The starting design is a nanobody set against bacterial dihydrofolate reductase, with most of its contacts made by the CDR3 loop.

Target sequence: MEQKVTPQPGKLILDIAMSLDGYMAGPNISATHPLGEDGPRLHRWMFEEKTEIDNAVVAEMVDTAGAVLVGGRTYFTAIDDAWGGRTPFVVPAFVLTHRSPQIPVKGFTFVHDGIESALAQAKTAAGEKAVWLMGGADIIQQYLSAGLVDEMQIHITHILLGGGTRLFDTLAVPPELTKTRVIASDGVTHLRFKVVK

Starting nanobody: QVQLQESGGGLVQAGGSLRLSCAASERTSNFAAMGWFRQAPGREREFLAQISWDGDDTYYAESVKDRTTISRDNAKNTVYLEMNNLNADDTGIYFCAAQLFFGPLSLRSFDYWGQGTQVTVSS

Computed backbone of the complex, before any changes:
């Protein structure tokens, strides 16, 4: 039996996929393999298989998010590939990076002055809805270490990558978590937590 | 749970027009876009048209763009497909689909699908 979670206004929610062995990208990342070797398998549940259960989880996240936060590496690897040269989001997105795009893409705002500035702008755009912290690993770890993540949903794909980019690697003081939901399908388990402050 | 339901299919004379509707079961702002596909007998399902949910952006397959119109009525959670000057090659099952995210105009980027409605063009 599925249970819907009502999003909390003004919350920063981490929502990301990882392998069972803790990687959000495979080894040997390159221009031709932006998620590393076998990395695209992390997202088959979302982009290829699209089961009814898994689609409902994605639809809930899309409906509850009023803004997106993403890192520069994720933006620059996805914009001309997975995203097809345009925003995939129906809401504003904020790119935390020191880089600037050569060609601006509508729907993205580049933020150069740190995680708190990016979060403040994203919360203003989101209004009463949540801010979705999408990735990559660098900004996720920065927001976690700063104690700024309120909730997380981790999509554990039922695969082992054996190497790559760890999602949780350099936490000086790991936060405590309270489980709020588990939804499982054949290829992925969706875990939701509140971060104890 | 989002469900899509097509209507307006059936038998049509060559040179005539089809007018299809697709109703979404939920009033939802979480779709990026909705579109139409079709599958002719013995062929792969093919893209026909897409319309953004919150804007006026429309895209059409080159093969049908000169005789096809996609439109929407957000108050009714409904998307429409009109196609004129039908011929036998237009016979097939017509599917409504919705995207949670904008993306390529391929089967993989659409997250919800209707069951399809049969259109048969007779000469």
């Amino acid at each position: 039996m599925e249970q819907k979670v009502t999003p909390q206004p003004g919350k920063l929610i981490l929502d990301i996929a990882m392998s069972l062995d803790g990687y959000m990208a495979g080894p040997n990342i390159s221009a031709t393999h932006p998620l590393g070797e076998d990395g695209p398998r992390l997202h088959r549940w979302m982009f290829e298989e699209k089961t009814e259960i898994d689609n409902a989880v994605v639809a809930e996240m899309v409906d509850t998010a009023g803004a997106v936060l993403v890192g520069g590496r994720t933006y620059f690897t996805a914009i001309d590939d997975a995203w097809g040269g345009r925003t995939p989001f129906v809401v504003p997105a904020f790119v935390l990076t020191h880089r600037s795009p050569q060609i601006p893409v509508k729907g993205f705002t580049f933020v150069h002055d740190g995680i708190e500035s990016a979060l403040a702008q994203a919360k203003t755009a989101a209004g009463e809805k949540a801010v979705w912290l999408m990735g990559g690993a660098d900004i996720i770890q920065q927001y976690l270490s700063a104690g700024l993540v309120d909730e997380m949903q981790i999509h554990i794909t039922h695969i082992l990558l054996g190497g790559g980019t760890r999602l949780f690697d350099t936490l000086a003081v790991p936060p405590e978590l309270t489980k709020t939901r588990v939804i499982a399908s054949d290829g992925v388990t969706h875990l939701r937590f509140k971060v104890v402050k | 749970q989002v469900q899509l339901q097509e209507s307006g299919g059936g038998l049509v004379q060559a040179g005539g027009s089809l007018r299809l509707s697709c109703a979404a079961s939920e009033r939802t702002s979480n779709f990026a876009a909705m579109g139409w596909f079709r599958q002719a007998p013995g062929r792969e399902r093919e893209f026909l048209a897409q319309i953004s949910w919150d804007g006026d952006d429309t895209y059409y397959a080159e093969s049908v763009k000169d005789r096809t119109t996609i439109s929407r009525d957000n108050a009714k959670n409904t998307v429409y497909l009109e196609m004129n000057n039908l011929n036998a090659d237009d016979t097939g099952i017509y599917f409504c689909a919705a995207q949670l995210f904008f993306g390529p105009l391929s089967l993989r980027s659409f997250d919800y699908w209707g069951q399809g409605t049969q259109v048969t063009v007779s000469s």

Residues are numbered sequentially along each chain, not by an antibody scheme. All structures and outcomes here are computational predictions, and none has been measured.

In CDR3, Leu100, Phe101 and Phe102 cover a hydrophobic target patch that includes Val58, Val62, Pro88, Phe89 and Trp132. Further along the loop, Arg108, Asp111 and Tyr112 meet the target's polar Glu48, Lys50 and Asn55. CDR1, CDR2 and the N-terminus add a few contacts. Mutations always refer to the nanobody, and each variant is built on and compared with the current lead, initially this design.

## Variant 1

Q: What does p.Phe102Ile/p.Leu105Tyr/p.Asp111Arg do in CDR3?

A: Predicted affinity falls sharply, and no reliable pose emerges. Phe102 lay against target Pro88 and Phe89, while Leu105 had no consistent partner. Asp111 formed a salt bridge with target Lys50, which arginine might repel instead.

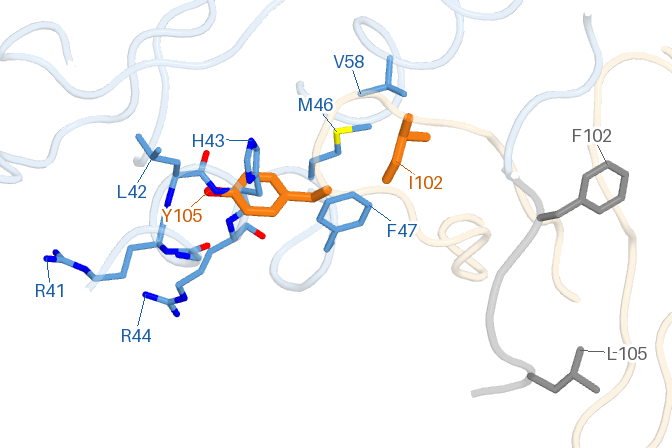
p.Leu105Tyr/p.Phe102Ile overlaid on the earlier pose near target His43, Met46 and Phe47, with old side chains gray, new ones orange and target residues blue. Only one of the repeated predictions is pictured each time, with dashes for its possible hydrogen bonds; the text goes by what most predictions agree on, which may be fewer bonds.

## Variant 2

Q: How does p.Ser29Tyr/p.Asn30His/p.Tyr112Thr, spanning CDR1 and CDR3, fare?

A: It is a much poorer predicted binder and cannot be placed confidently. Ser29 was essentially free, but Asn30 touched target Asp63, and Tyr112 packed against target Asn55 and hydrogen-bonded to its backbone. Threonine may be too short to do the same.

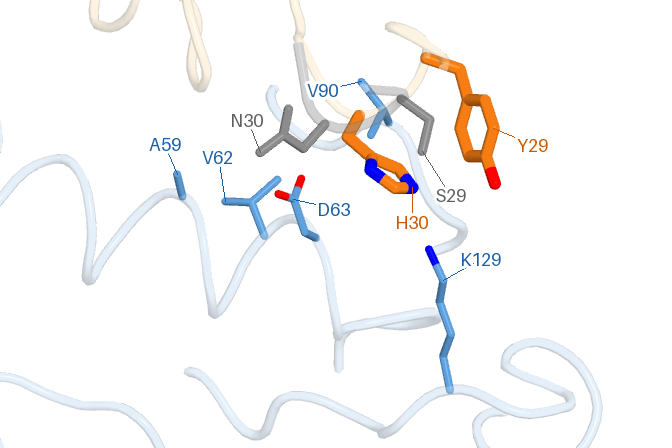
p.Asn30His/p.Ser29Tyr with target Val62, Asp63 and Val90.

## Variant 3

Q: What follows from p.Phe101Asn/p.Asp111Pro in CDR3?

A: Predicted binding is far weaker, with no settled pose. Phe101 sat among target Met46, Val58, Val62, Pro88, Phe89 and Trp132, an unlikely home for polar asparagine. Proline at 111 also removes a charge and a backbone NH.

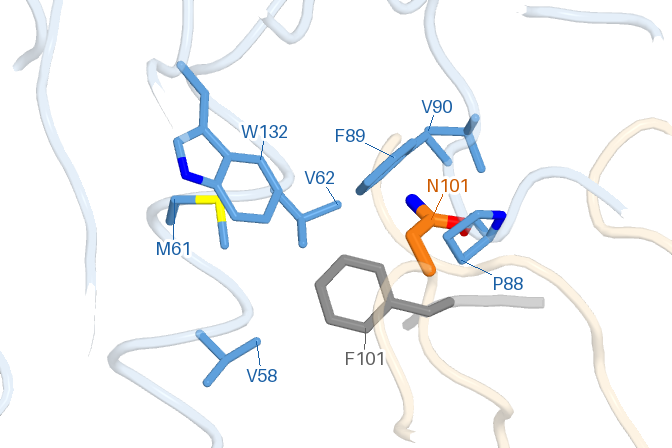
p.Phe101Asn overlaid on the earlier pose, with target Val62, Phe89 and Trp132.

## Variant 4

Q: What happens with p.Arg108Ser/p.Asp111Asn in CDR3?

A: Predicted affinity rises, making this the current lead. Both salt bridges, to target Glu48 and Lys50, disappear, as does Tyr112's hold on target Asn55. However, Ser108 keeps the backbone hydrogen bond to Lys50 and rests on target Phe47 and Glu48. Asn111 adds a hydrogen bond to Asn55 alongside its backbone one. Neutral polar groups appear sufficient here.

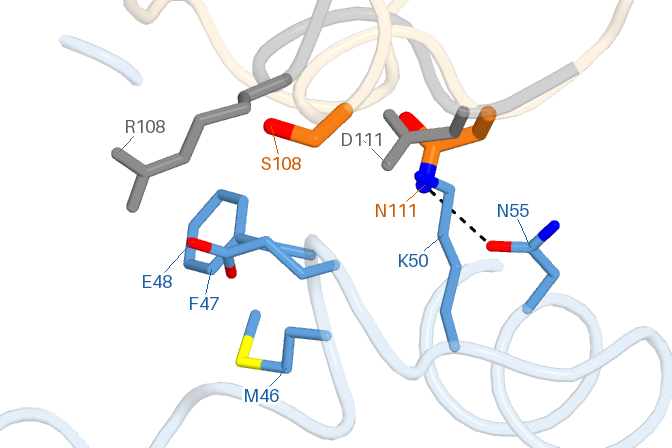
p.Arg108Ser/p.Asp111Asn with target Phe47, Glu48, Lys50 and Asn55.

## Variant 5

Q: How does p.Asp56Glu/p.Ser108Phe/p.Ser109Glu, in CDR2 and CDR3, compare?

A: It is computed to be strongly unfavorable, and its placement is uncertain. Asp56 paired with target Lys106, and Ser109 only brushed the target. A rigid ring at 108 may crowd target Phe47, while Glu109 brings negative charge toward target Glu48.

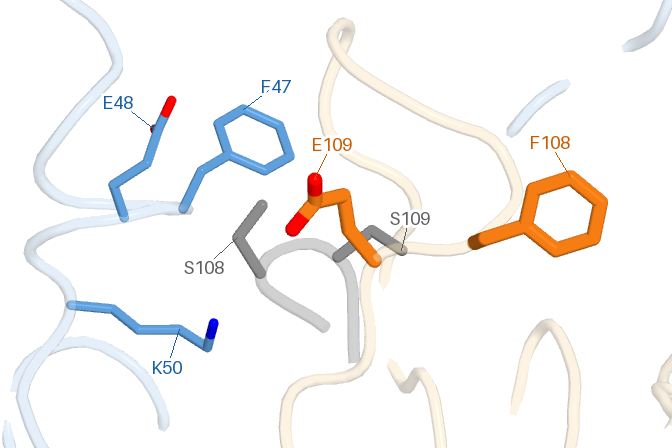
p.Ser108Phe/p.Ser109Glu overlaid on the earlier pose, with target Phe47, Glu48 and Lys50.

## Variant 6

Q: What does p.Ala33Gly/p.Phe102Trp/p.Ser109Arg do in CDR1 and CDR3?

A: It is a better predicted binder and becomes the current lead. Trp102 preserves phenylalanine's packing on target Arg86 and Pro88 and its backbone bond to Pro88. Arg109 lies against target Phe47 and hydrogen-bonds to the backbone of target Ala82, which the nanobody's Pro104 now also touches. Position 33 still has no steady partner. The added contacts may explain the gain, though no mutation is isolated.

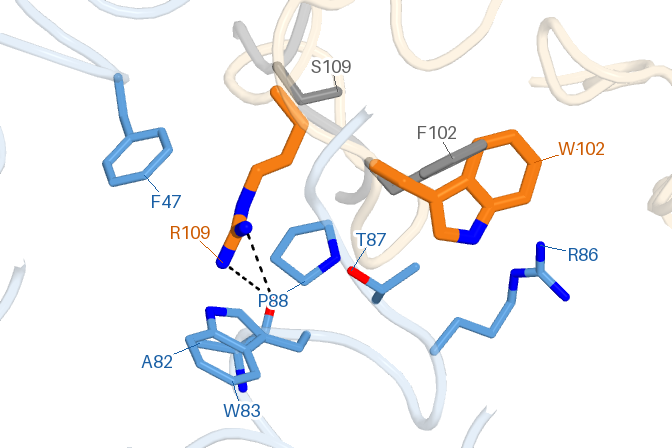
p.Phe102Trp/p.Ser109Arg with target Phe47, Ala82, Arg86 and Pro88.

## Variant 7

Q: What comes of p.Ser29Leu/p.Trp102Glu, in CDR1 and CDR3?

A: Predicted binding weakens greatly, leaving no dependable pose. Ser29 only grazed target Val90. Glutamate could in principle pair with target Arg86, but probably cannot replace Trp102's broad ring against Pro88.

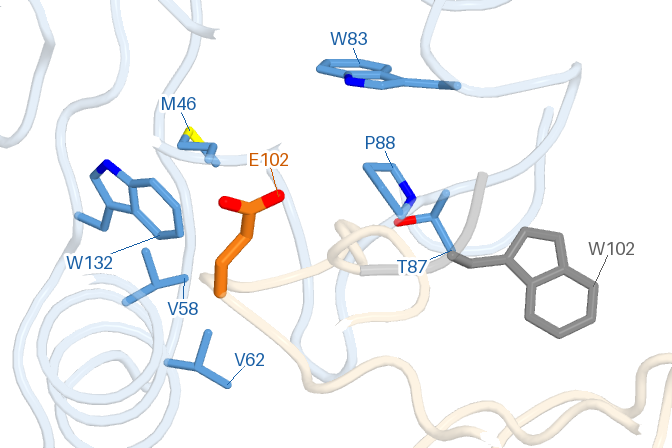
p.Trp102Glu overlaid on the earlier pose, with target Trp83, Thr87 and Pro88.

## Variant 8

Q: How does p.Phe31Ala/p.Arg109Phe/p.Phe110Glu, in CDR1 and CDR3, fare?

A: Predicted affinity drops steeply, and the pose is unresolved. Phenylalanine cannot reproduce Arg109's side-chain hydrogen bond to target Ala82. Phe31 hardly reached target Val90 and Phe110 bonded to target Lys50 through its backbone, so those rings may mainly support the loops.

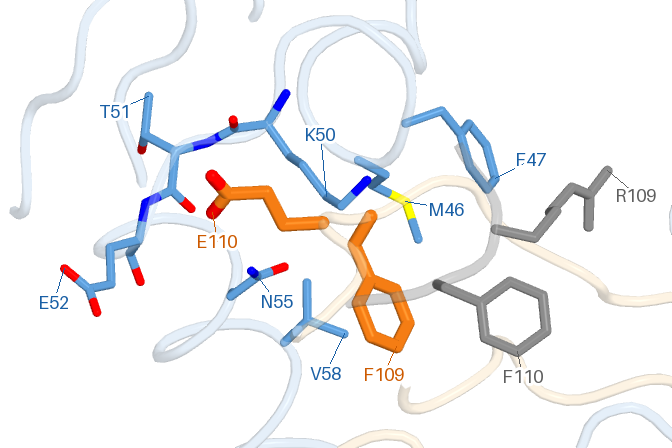
p.Arg109Phe/p.Phe110Glu overlaid on the earlier pose, with target Phe47, Lys50 and Asn55.

## Variant 9

Q: What is the effect of p.Tyr59Leu/p.Leu107Asp/p.Tyr112Arg, in CDR2 and CDR3?

A: The result is a far poorer predicted binder without a convincing pose. Tyr59 skimmed target Arg86, Leu107 target Lys50, and Tyr112 target Asn55 and Ala59. Such light contacts do not explain the loss.

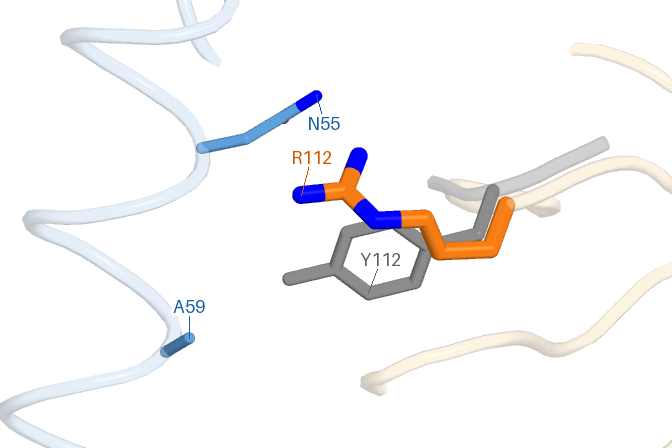
p.Tyr112Arg with target Asn55 and Ala59.

## Variant 10

Q: What does p.Thr58Lys/p.Phe101Leu/p.Leu107Ala do in CDR2 and CDR3?

A: Predicted binding is stronger, and this becomes the current lead. Leu101 gives up target Met46 and Val58, keeps Val62, Phe89 and Trp132, and adds Pro88. Position 58 remains unengaged, and 107 still just grazes target Lys50. Elsewhere, Trp53 gains packing on target Val90 and Asn111 on target Asn55, while Asn30 loses a hydrogen bond to target Asp63. A smaller hydrophobic residue may let the loops settle closer, although all three mutations could contribute.

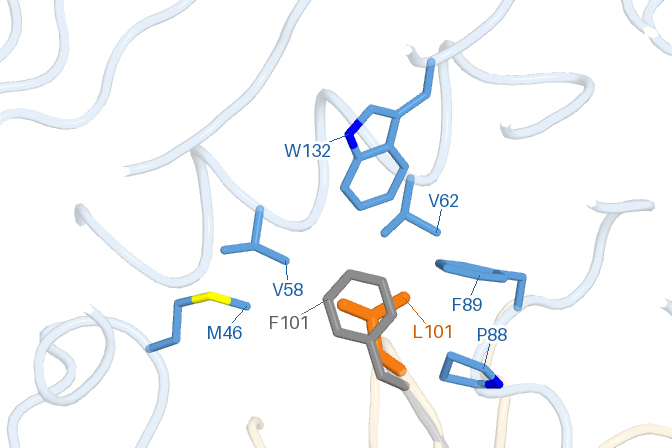
p.Phe101Leu with target Val62, Pro88, Phe89 and Trp132.

## Variant 11

Q: What happens with p.Asp54Asn/p.Asp56Ser/p.Arg109Tyr, in CDR2 and CDR3?

A: The combination is computed to be highly unfavorable. Both salt bridges to target Lys106 vanish, and Tyr109 keeps target Phe47 but lacks the bond to Ala82. Leu101 also leaves target Phe89. New packing and a hydrogen bond from Tyr59 to target Arg86 apparently do not compensate.

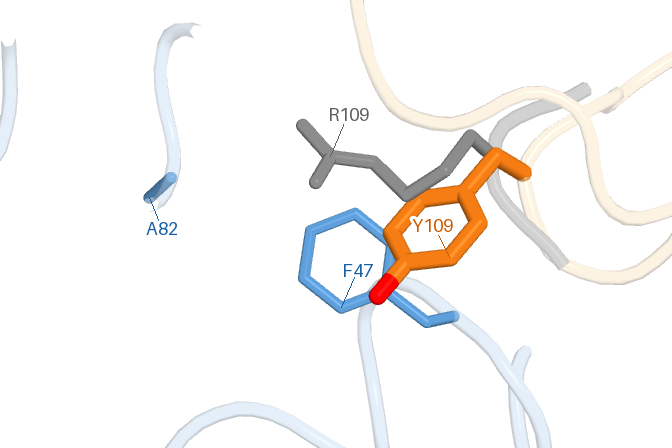
p.Arg109Tyr with target Phe47 and Ala82.

## Variant 12

Q: How does p.Leu100Phe/p.Pro104Ala in CDR3 compare?

A: Predicted affinity is much lower. Phe100 adds target Asn55 to its contacts with Val58 and Ala59, but neighboring Leu101 loses target Val62. Ala104 scarcely reaches target Ala82. The larger ring may displace the loop, or losing proline may loosen it.

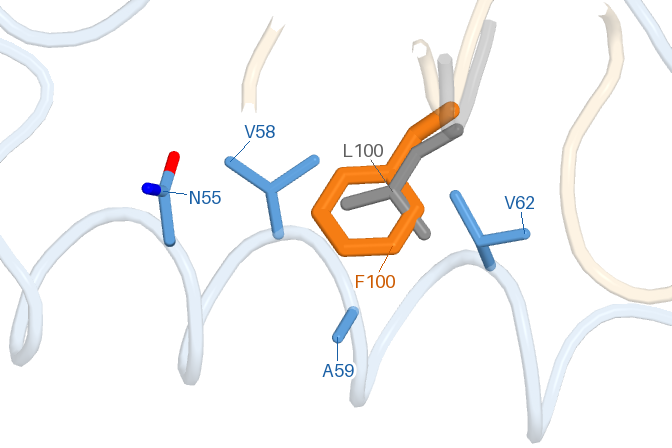
p.Leu100Phe with target Asn55, Val58, Ala59 and Val62.

## Variant 13

Q: What follows from p.Leu101Pro/p.Ser108Asp in CDR3?

A: Predicted binding is far weaker, and no pose is trustworthy. Proline probably cannot match Leu101's reach toward target Phe89 and Trp132. Aspartate puts an acid where Ser108 rested against the target's acidic Glu48.

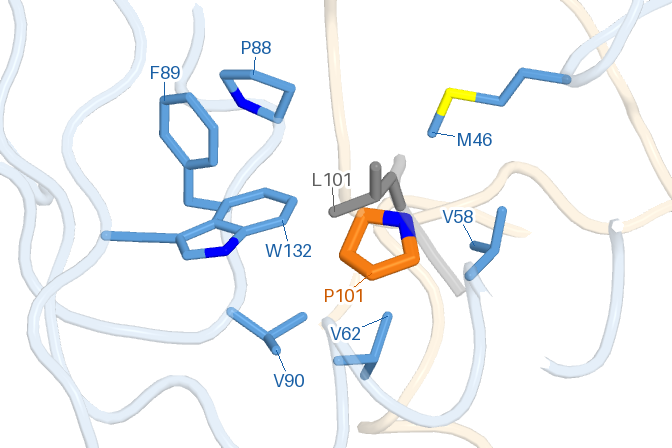
p.Leu101Pro with target Val62, Pro88, Phe89 and Trp132.

## Variant 14

Q: What does p.Phe31Val/p.Asp57Asn/p.Tyr59Trp do in CDR1 and CDR2?

A: It makes a much poorer predicted binder. Asn57 still touches target Arg86 but cannot form the salt bridge, and Trp59 loses tyrosine's faint contact there. Val31, like phenylalanine, only brushes target Val90. Leu101 also loses target Phe89 and Trp132, suggesting the disturbance spreads to CDR3.

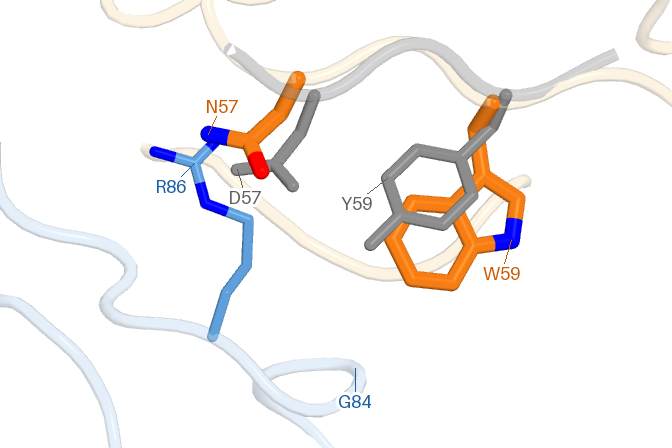
p.Asp57Asn/p.Tyr59Trp with target Gly84 and Arg86.

## Variant 15

Q: How does p.Phe31Gln/p.Pro104Gly/p.Ala107Gly, in CDR1 and CDR3, fare?

A: Predicted affinity falls a long way, with no clear pose. Phe31 and Ala107 had only marginal contacts, whereas Pro104 rested on target Ala82. Two glycines may leave CDR3 too flexible.

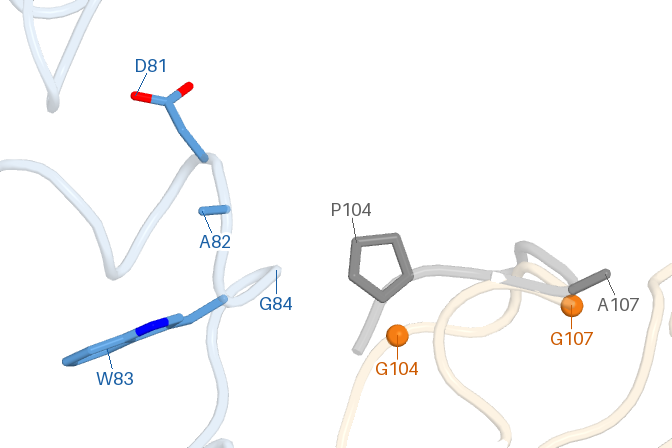
p.Pro104Gly/p.Ala107Gly with target Asp81, Ala82 and Trp83.

## Variant 16

Q: What comes of p.Ser52Asp/p.Trp102Met, in CDR2 and CDR3?

A: Predicted binding is greatly weakened, although Met102 retains tryptophan's contacts with target Arg86 and Pro88 and Tyr112 gains packing on target Asn55. Asp52 loses serine's slight touch on Arg86, and Asp57's salt bridge to it breaks. That break, or methionine's smaller surface, may be responsible.

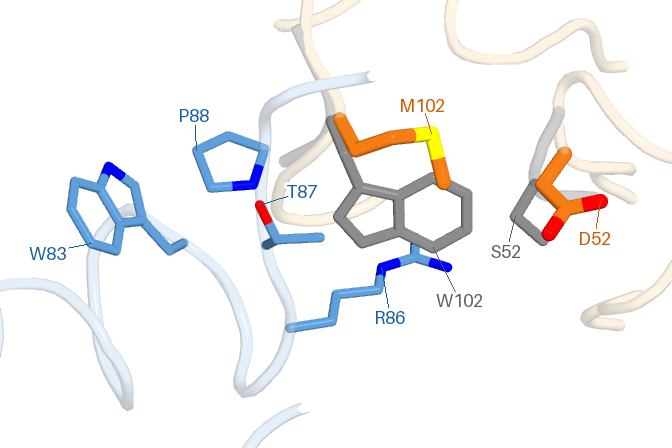
p.Trp102Met/p.Ser52Asp with target Trp83, Arg86 and Pro88.

## Variant 17

Q: What is the effect of p.Leu101Thr/p.Trp102Tyr/p.Ala107Gln in CDR3?

A: It is computed to be very unfavorable and yields no reliable pose. Threonine is short and polar for Leu101's site by target Phe89 and Trp132. Tyr102 keeps a ring for target Pro88, and Ala107 hardly touched the target, so position 101 is a plausible but unproven cause.

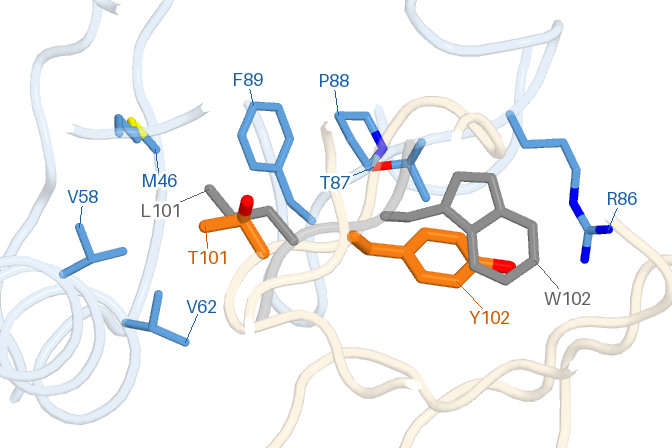
p.Trp102Tyr/p.Leu101Thr with target Val62, Arg86, Pro88 and Phe89.

## The final design

Variant 10 is the best overall, carrying p.Ala33Gly/p.Thr58Lys/p.Phe101Leu/p.Phe102Trp/p.Leu107Ala/p.Arg108Ser/p.Ser109Arg/p.Asp111Asn. It is a far better predicted binder than the start, though its modelled interface is only moderately confident.

Final nanobody: QVQLQESGGGLVQAGGSLRLSCAASERTSNFAGMGWFRQAPGREREFLAQISWDGDDKYYAESVKDRTTISRDNAKNTVYLEMNNLNADDTGIYFCAAQLLWGPLSASRFNYWGQGTQVTVSS

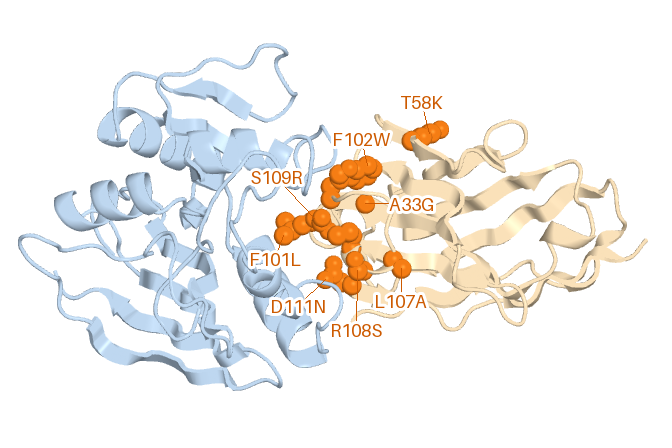
The final complex, with the target pale blue, the nanobody pale orange and side chains that differ from the start as orange spheres.

## What this target wants

Mutations always came in groups, so these preferences are inferences. The predictions favor a hydrophobic CDR3 core: Leu100 on target Val58 and Ala59, Leu101 among Val62, Pro88, Phe89 and Trp132, and Trp102 on Arg86 and Pro88, with its backbone bonded to Pro88. Pro104 adds packing on target Ala82.

Along the polar edge, they favor small, neutral Ser108 by target Phe47 and Glu48, Arg109 reaching the Ala82 backbone, and Asn111 hydrogen-bonding to Asn55. The backbones of 108 and 110 hold target Lys50. In CDR2, they favor keeping Trp53 on target Val90 and the acids Asp54, Asp56 and Asp57 opposite target Lys106 and Arg86.

The changes to avoid, on these predictions, are polar residues or proline at 101, non-aromatic residues at 102, phenylalanine or aspartate at 108, and any that remove Arg109, Pro104 or the CDR2 charges.